Designing a minibinder against an Azospirillum toxin

A glutamate on one strand of the target, a toxin from Azospirillum, meets the starting binder in two ways: its backbone pairs with a binder strand, and its side chain forms a salt bridge with an arginine.

Target sequence: MHCWDDAKNEANRAKHGIDFAAAVLVFEALTVEFEVADSLARYGEVRLNAFGTIADRLFLCVYTPRCGWRHIISLRRASKKEVQLYG

Starting minibinder, 64 residues: RSPRERLAEAIDRFIESGETTFQFREGRFRLLIRPREQSPRQKRILRKLKEKQGEEIERILANQ

Predicted complex (target, then binder):
Amino acid sequence: MHCWDDAKNEANRAKHGIDFAAAVLVFEALTVEFEVADSLARYGEVRLNAFGTIADRLFLCVYTPRCGWRHIISLRRASKKEVQLYG
Amino acid sequence: RSPRERLAEAIDRFIESGETTFQFREGRFRLLIRPREQSPRQKRILRKLKEKQGEEIERILANQ
């Protein structure tokens, strides 16, 4: 189950051209996920990087786990460096 | 020995085990890694993560 702030989704669409509703596709084709370094100290919450492939392109979804759901923070295409590391 | 070396050993054991959930904590440093599976592709990714997270554990624990 996925939830998000509408304002953050609108900002993500403006910045990356991607709607948070697409996050389900990242998790359906997940490659790896791992904790964002020191996220609790930096953001006051645990955050996870989730890399998954949609239509042969690697995407990164950053989220914080909630009880029973994922709160989506950002969703974008992986950078060239991220594809080299995690693709 | 060092926290970086302990983390690296733990990740190496994770790779050898073929398990799909890895958790590690030392002091303030914490790490969760979940590959979808442990294919050769994911093992390469885990080895890259080992190096990147080794840098992070040193930075984080040195700055406490």

That glutamate is target E35, and its partners are binder L32 and R30. The binder contacts the target through its second strand, its second helix and nearby loops. Every structure and every change in binding here is computed, with nothing measured.

Each mutant is made from the baseline, the best design so far, and its substitutions carry forward only if it improves on that design. Target residues are always marked as such; all others belong to the binder.

1. The substitutions are L to H at position 32 and R to H at position 41. L32 pairs with the backbone of target E35 and rests against target L48, while helix residue R41 grazes target T31, T53, Y86 and G87. Would this mutant be preferred over the baseline? Prediction: No, the baseline binds far better. No reliable complex emerges, possibly because polar histidine suits the leucine contact poorly, though either substitution could be responsible.

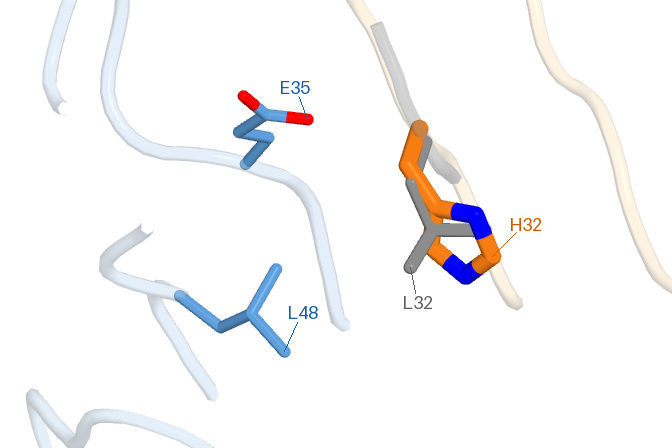
L to H at position 32 beside target E35 and L48, with the old side chain gray, the new one orange and target residues blue. The close-ups each come from a single predicted structure, whose polar contacts are dashed; the text counts only contacts that most of the models share.

2. On the second strand, R34 pairs with the backbone of target E33 and forms a salt bridge with its side chain; on the helix, I60 lies against target D38. Is R to Y at position 34, with I to V at position 60, an upgrade? Prediction: No, a large downgrade. The binder's placement becomes uncertain. Tyrosine cannot replace arginine's charge and valine has less reach, so both may contribute.

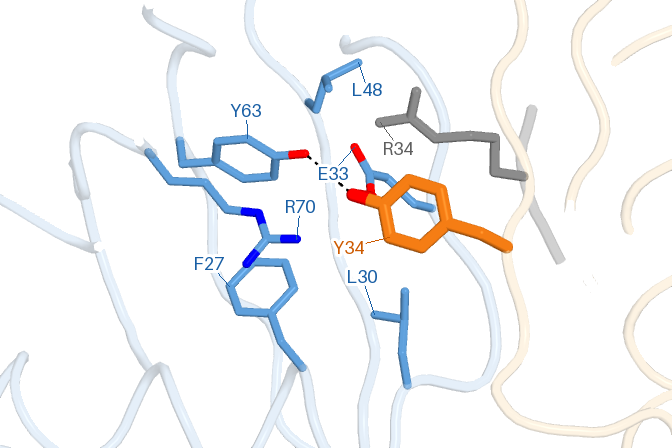
R to Y at position 34, with target residues including E33, L48 and Y63.

3. This mutant takes L to F at position 32 and K to Q at position 48. L32 contacts target E35 and L48, and helix residue K48 leans on target L85. Would binding be weaker or stronger? Prediction: Much weaker, most likely. No dependable binding arrangement is found. The aromatic ring may be too bulky for the leucine's place, but its effect is not isolated.

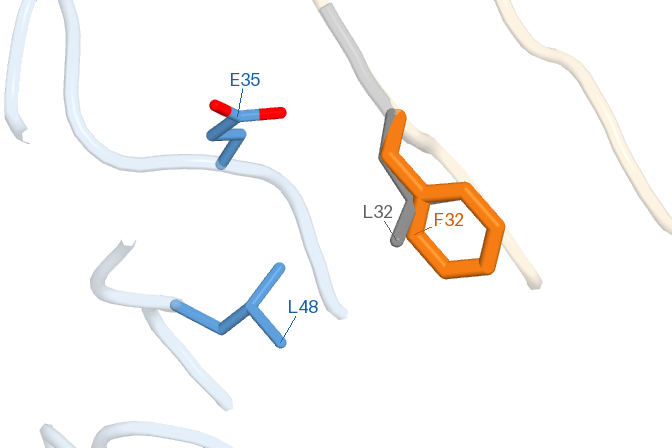
L to F at position 32, overlaid on the baseline pose near target E35 and L48.

4. Loop residue R36 rests on target L30 and pairs with the backbone of target T31, while helix residue E56 sits against target A37. With R to K at position 36 and E to D at position 56, would the binder hold more firmly? Prediction: No, less firmly. K36 only brushes target E28, L30 and T31, D56 hardly reaches target A37, and L32 loses a hydrogen bond to target E35. Both charges are preserved, which suggests that length and shape matter.

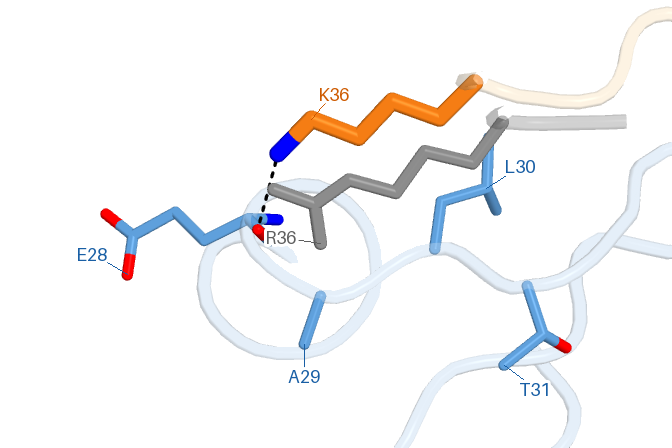
R to K at position 36, with target E28, A29, L30 and T31.

5. Next come L to S at position 31 and P to V at position 35. Strand residue L31 lightly touches target E35, and loop residue P35 skims target T31 and V32. Would this mutant be favored for engaging the target? Prediction: No, the baseline binds much better. The complex cannot be modelled with confidence. Such faint original contacts do not explain the loss, which may involve the binder's own fold.

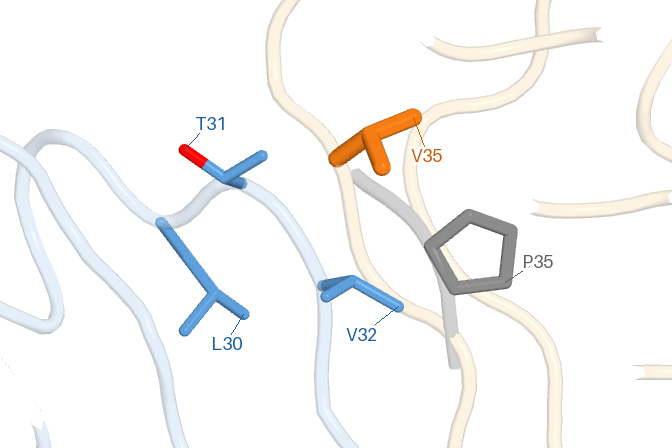
P to V at position 35, with target L30, T31 and V32.

6. Strand residue I33 sits against target F34, and K48 against target L85. Is I to A at position 33, with K to R at position 48, an upgrade? Prediction: No, a steep downgrade. The mutant has no convincing position on the target. Alanine removes most of the nonpolar surface facing the aromatic ring, a plausible cause, although the arginine may also contribute.

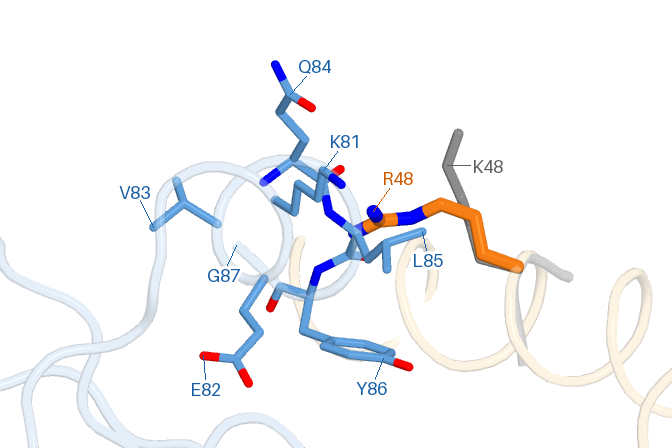
K to R at position 48, overlaid on the baseline pose near target Q84, L85 and Y86.

7. Here the substitutions are adjacent: I to R at position 33 and R to K at position 34. I33 contacts target F34, and R34 forms the salt bridge with target E33. Would the mutant bind more weakly or more strongly? Prediction: Far more weakly, most likely. Its contacts cannot be assigned reliably. A charge beside the phenylalanine is probably costly, and lysine may not reproduce arginine's hydrogen-bond geometry.

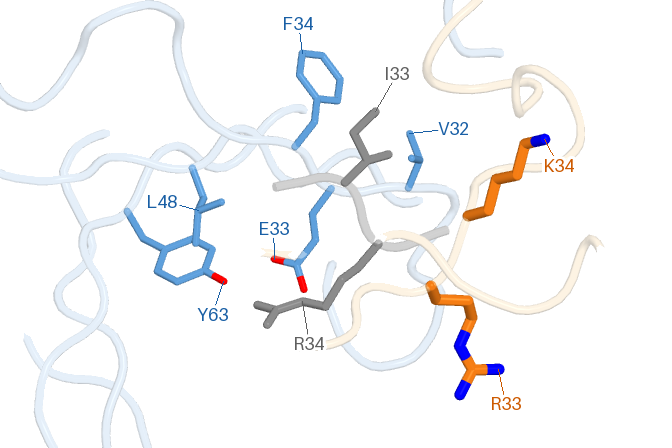
I to R at position 33 and R to K at position 34, overlaid on the baseline pose near target E33 and F34.

8. Helix residue I45 nestles against target V32 and Y86, while R34 engages target E33. Would R to K at position 34, with I to T at position 45, give a firmer hold? Prediction: No, a much looser one. No trustworthy complex results. Threonine brings a hydroxyl to a nonpolar contact, which may hurt, but the lysine, shared with mutant 7, is also suspect.

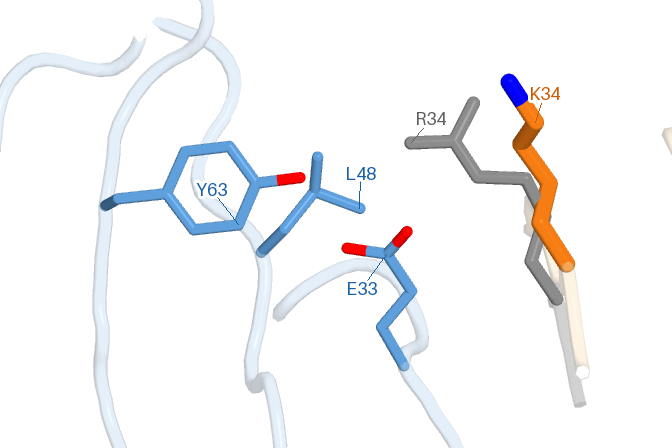
R to K at position 34, overlaid on the baseline pose near target E33, L48 and Y63.

9. The substitutions are L to V at position 31, which grazes target E35, and I to E at position 60, which rests on target D38. Would this mutant be preferred? Prediction: No, the baseline binds far better. The binding arrangement is unresolved. Glutamate could repel the target's aspartate, and the smaller valine could support the binder's fold less well.

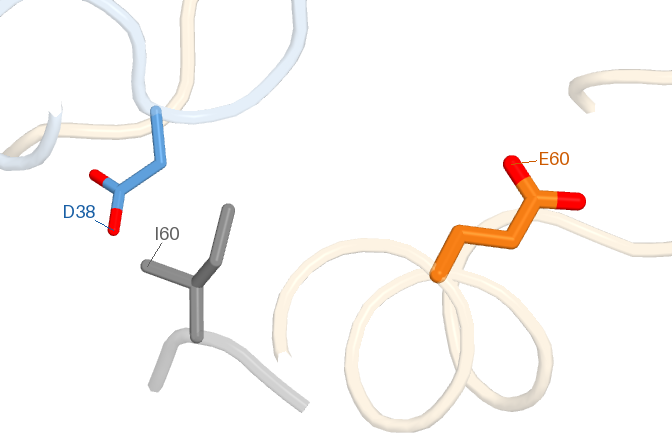
I to E at position 60, overlaid on the baseline pose near target D38.

10. Loop residue R28 forms a salt bridge with target D38, and E56 contacts target A37. Is R to N at position 28, with E to T at position 56, an upgrade? Prediction: No, a downgrade. N28 makes no lasting contact and T56 only skims target A37. R41 gains a hydrogen bond to the backbone of target G87, while L32 loses one to target E35. The missing salt bridge and thinner packing probably outweigh the gain.

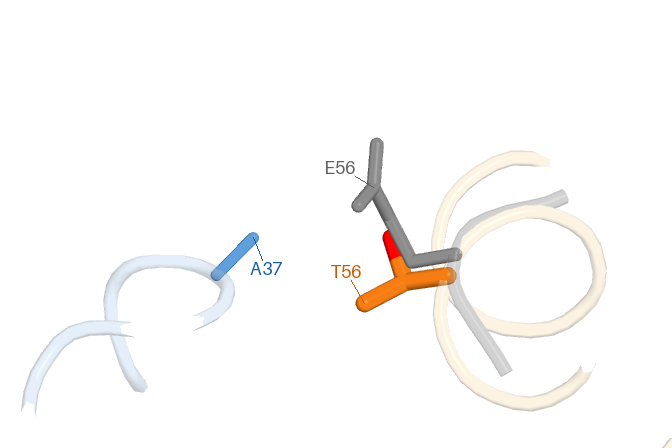
E to T at position 56, with target A37.

11. This mutant alters the second helix, with Q to E at position 42 and Q to F at position 53. Q42 brushes target T31, and Q53 brushes target F34 and E35. Would binding weaken or strengthen? Prediction: It most likely weakens sharply. The binder cannot be placed reliably, and these light contacts offer no clear explanation.

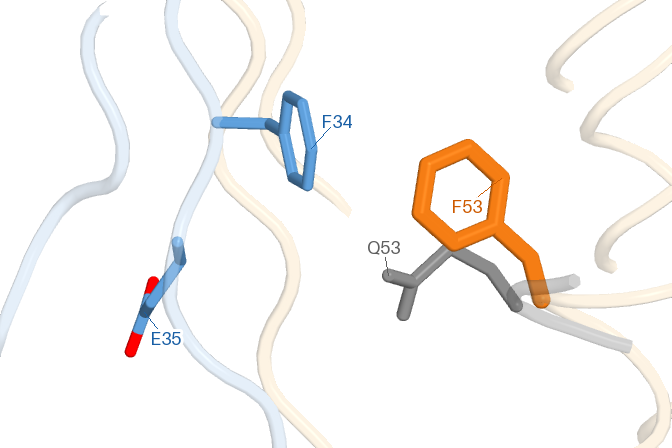
Q to F at position 53, overlaid on the baseline pose near target F34 and E35.

12. Neither R25, on the first strand, nor E55, on the second helix, consistently touches the target. With R to Q at position 25 and E to A at position 55, would the binder hold more firmly? Prediction: Yes, more firmly, and this becomes the baseline. Neither new residue engages the target, and R36 stops resting on target L30, so contacts do not explain the gain. Alanine may stabilize the helix.

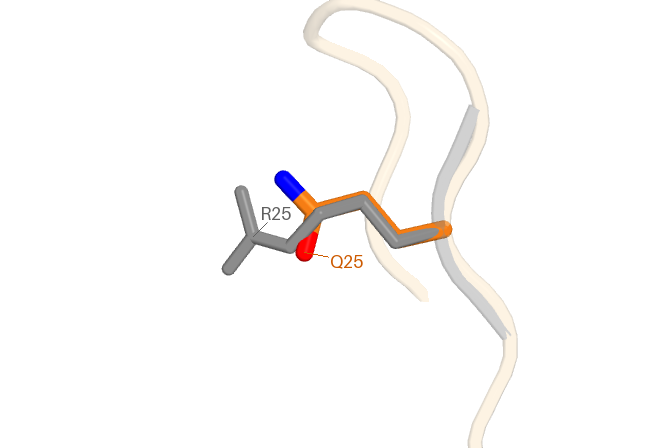
R to Q at position 25, with no target residue close enough to draw.

13. In the new baseline, P35 skims target T31 and V32, and Q42 hydrogen-bonds to the backbone of target T31. Would P to V at position 35, with Q to E at position 42, be preferred? Prediction: Yes, it binds better, and both carry forward. V35 packs against target V32, a nonpolar match that may help. E42 only grazes target T31, to which R41 gains a hydrogen bond as R36 loses its backbone pairing. Both substitutions appear in earlier losing mutants, so context evidently matters.

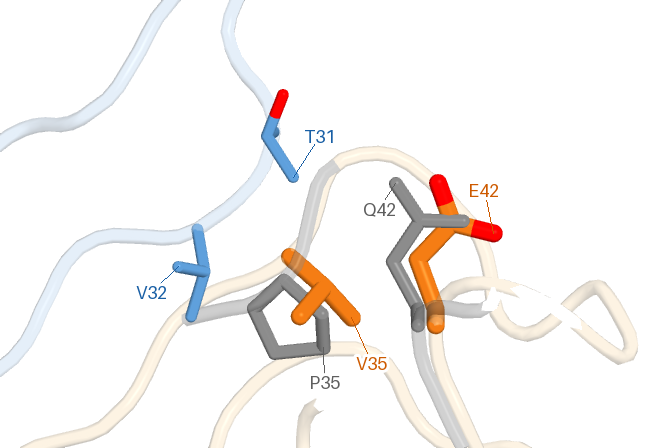
P to V at position 35 and Q to E at position 42, with target T31 and V32.

14. Q53 lightly touches target F34 and E35, and E56 lies against target A37. Is Q to F at position 53, with E to D at position 56, an upgrade? Prediction: No, more of a sidegrade, so the baseline stays. F53 settles against target F34, and D56 keeps the contact with target A37. The aromatic contact may add little, or the shorter aspartate may offset it.

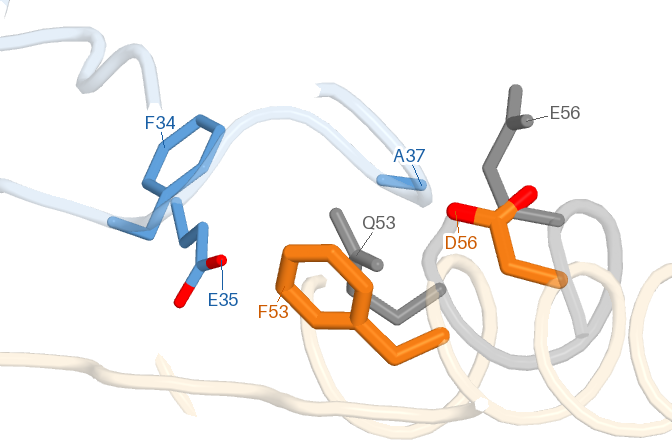
Q to F at position 53 and E to D at position 56, with target F34, E35 and A37.

15. Now L to S at position 31 accompanies Q to F at position 53. Both original residues graze target F34 and E35. Would binding be weaker or stronger? Prediction: Much weaker, most likely. No credible complex forms. Since F53 is tolerated in mutant 14, serine is the likelier cause, perhaps because L31 supports the binder's hydrophobic core.

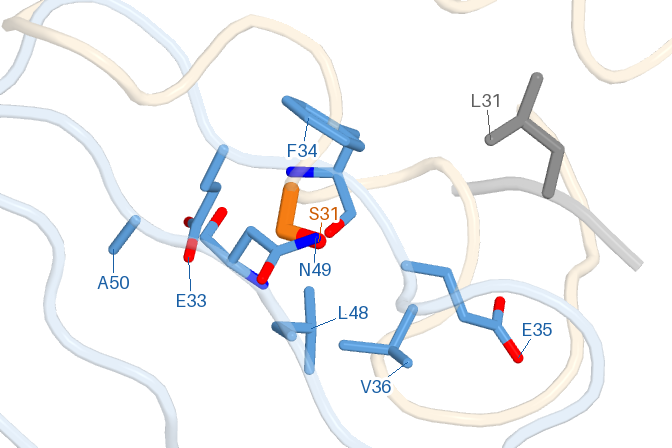
L to S at position 31, overlaid on the baseline pose near target F34 and E35.

16. Loop residue S39 has no regular target partner, while Q53 brushes target F34 and E35. Would S to G at position 39, with Q to F at position 53, tighten the hold? Prediction: No, it is about as firm as before. F53 again lies against target F34, but R41 loses its hydrogen bond to target T31, and the two effects may cancel.

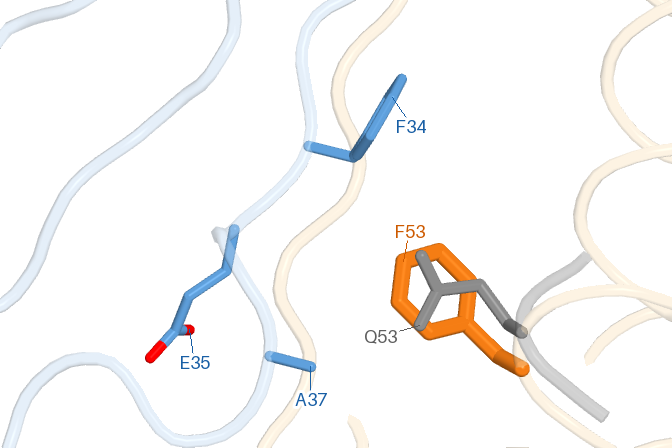
Q to F at position 53, with target F34, E35 and A37.

17. This mutant combines S to G at position 39 with G to L at position 54, in the second helix. Neither original residue keeps contact with the target. Would it be preferred over the baseline? Prediction: Yes, it binds better and becomes the baseline. The new residues also lack steady contacts. R36 returns to target L30, while R44 loses a hydrogen bond to the backbone of target G87. Leucine favors a helix more than glycine does and may steady it, though neither substitution is tested alone.

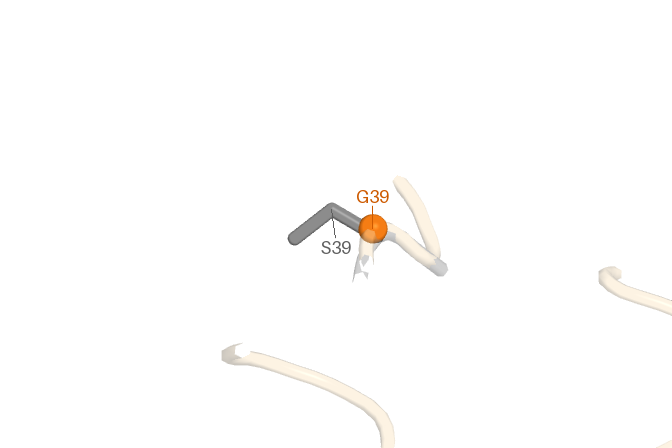
S to G at position 39, with no target residue close enough to draw.

18. On the second helix, I45 contacts target V32 and Y86, and R59 just reaches target A37. Is I to V at position 45, with R to L at position 59, an upgrade? Prediction: No, a sidegrade. V45 keeps both partners and, like R41, now packs against target T31. L59 has no steady contact, and L32 loses its packing with target L48. A smaller nonpolar residue seems acceptable at position 45.

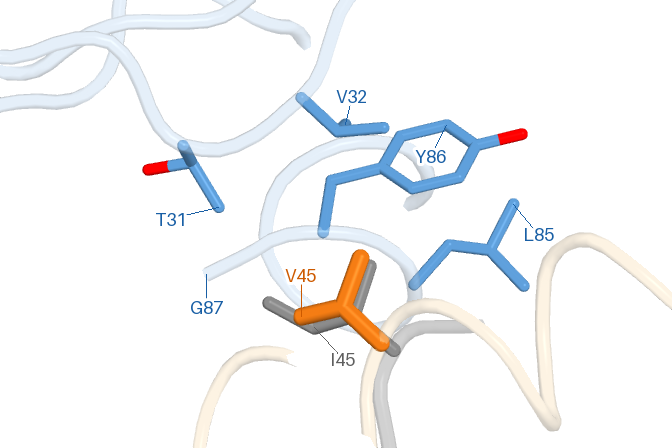
I to V at position 45, with target residues including T31, V32 and Y86.

19. The substitutions are R to M at position 1, at the chain's start, and P to A at position 40, in the second helix. Neither original residue consistently meets the target. Would binding be weaker or stronger? Prediction: Probably neither; roughly equal. R36 loses a hydrogen bond to the backbone of target E28, but the new residues make no steady contacts, which may explain the similar result.

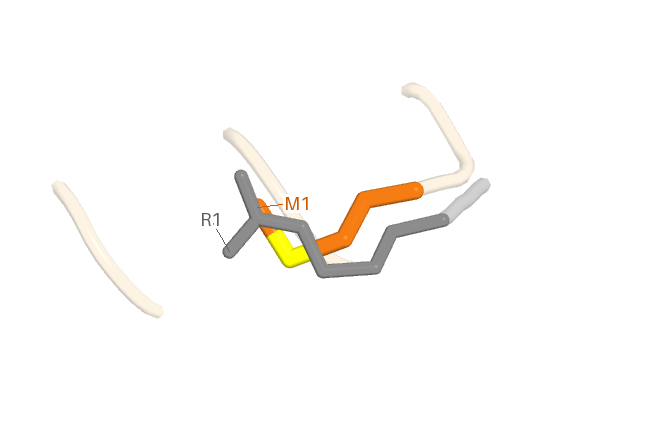
R to M at position 1, with no target residue close enough to draw.

The best design is mutant 17, predicted to bind far better than the start through a confidently modelled interface. It carries Q25, V35, G39, E42, L54 and A55.

Final sequence: RSPRERLAEAIDRFIESGETTFQFQEGRFRLLIRVREQGPREKRILRKLKEKQLAEIERILANQ

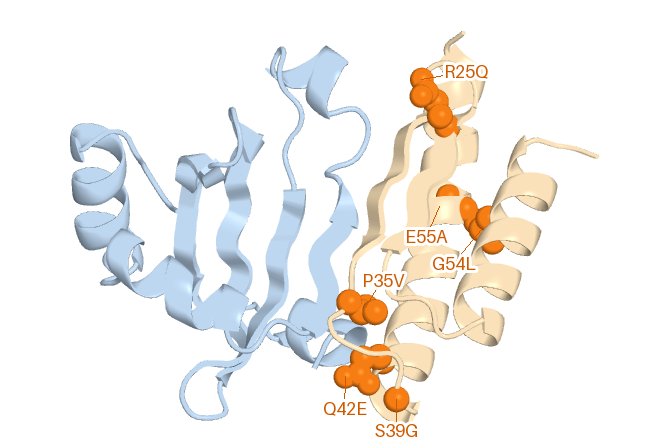
The whole final complex, with the target pale blue, the binder pale orange and side chains that differ from the start as orange spheres.

The predictions favor a binder strand whose L32 and R34 pair with the backbone of target E35 and E33. Arginines match the acidic side chains: R28 with target D38, R30 with target E35, and R34 with target E33, plus a hydrogen bond to target Y63. R36 and R41 add hydrogen bonds to target E28 and T31.

They also favor medium-sized nonpolar side chains: L32 against target L48, V35 against target V32, isoleucine or valine at position 45 against target V32 and Y86, and L49 against target F34 and Y86. K48, E56 and I60 extend the helix's contact to target L85, A37 and D38. Helix-friendly residues at positions 54 and 55 may help indirectly.

Because substitutions come in pairs, individual blame is tentative. Still, the predictions advise against shrinking L31 or I33, placing a ring at position 32, putting charge at position 33 or 60, making position 45 polar, or replacing the interface arginines, even with lysine.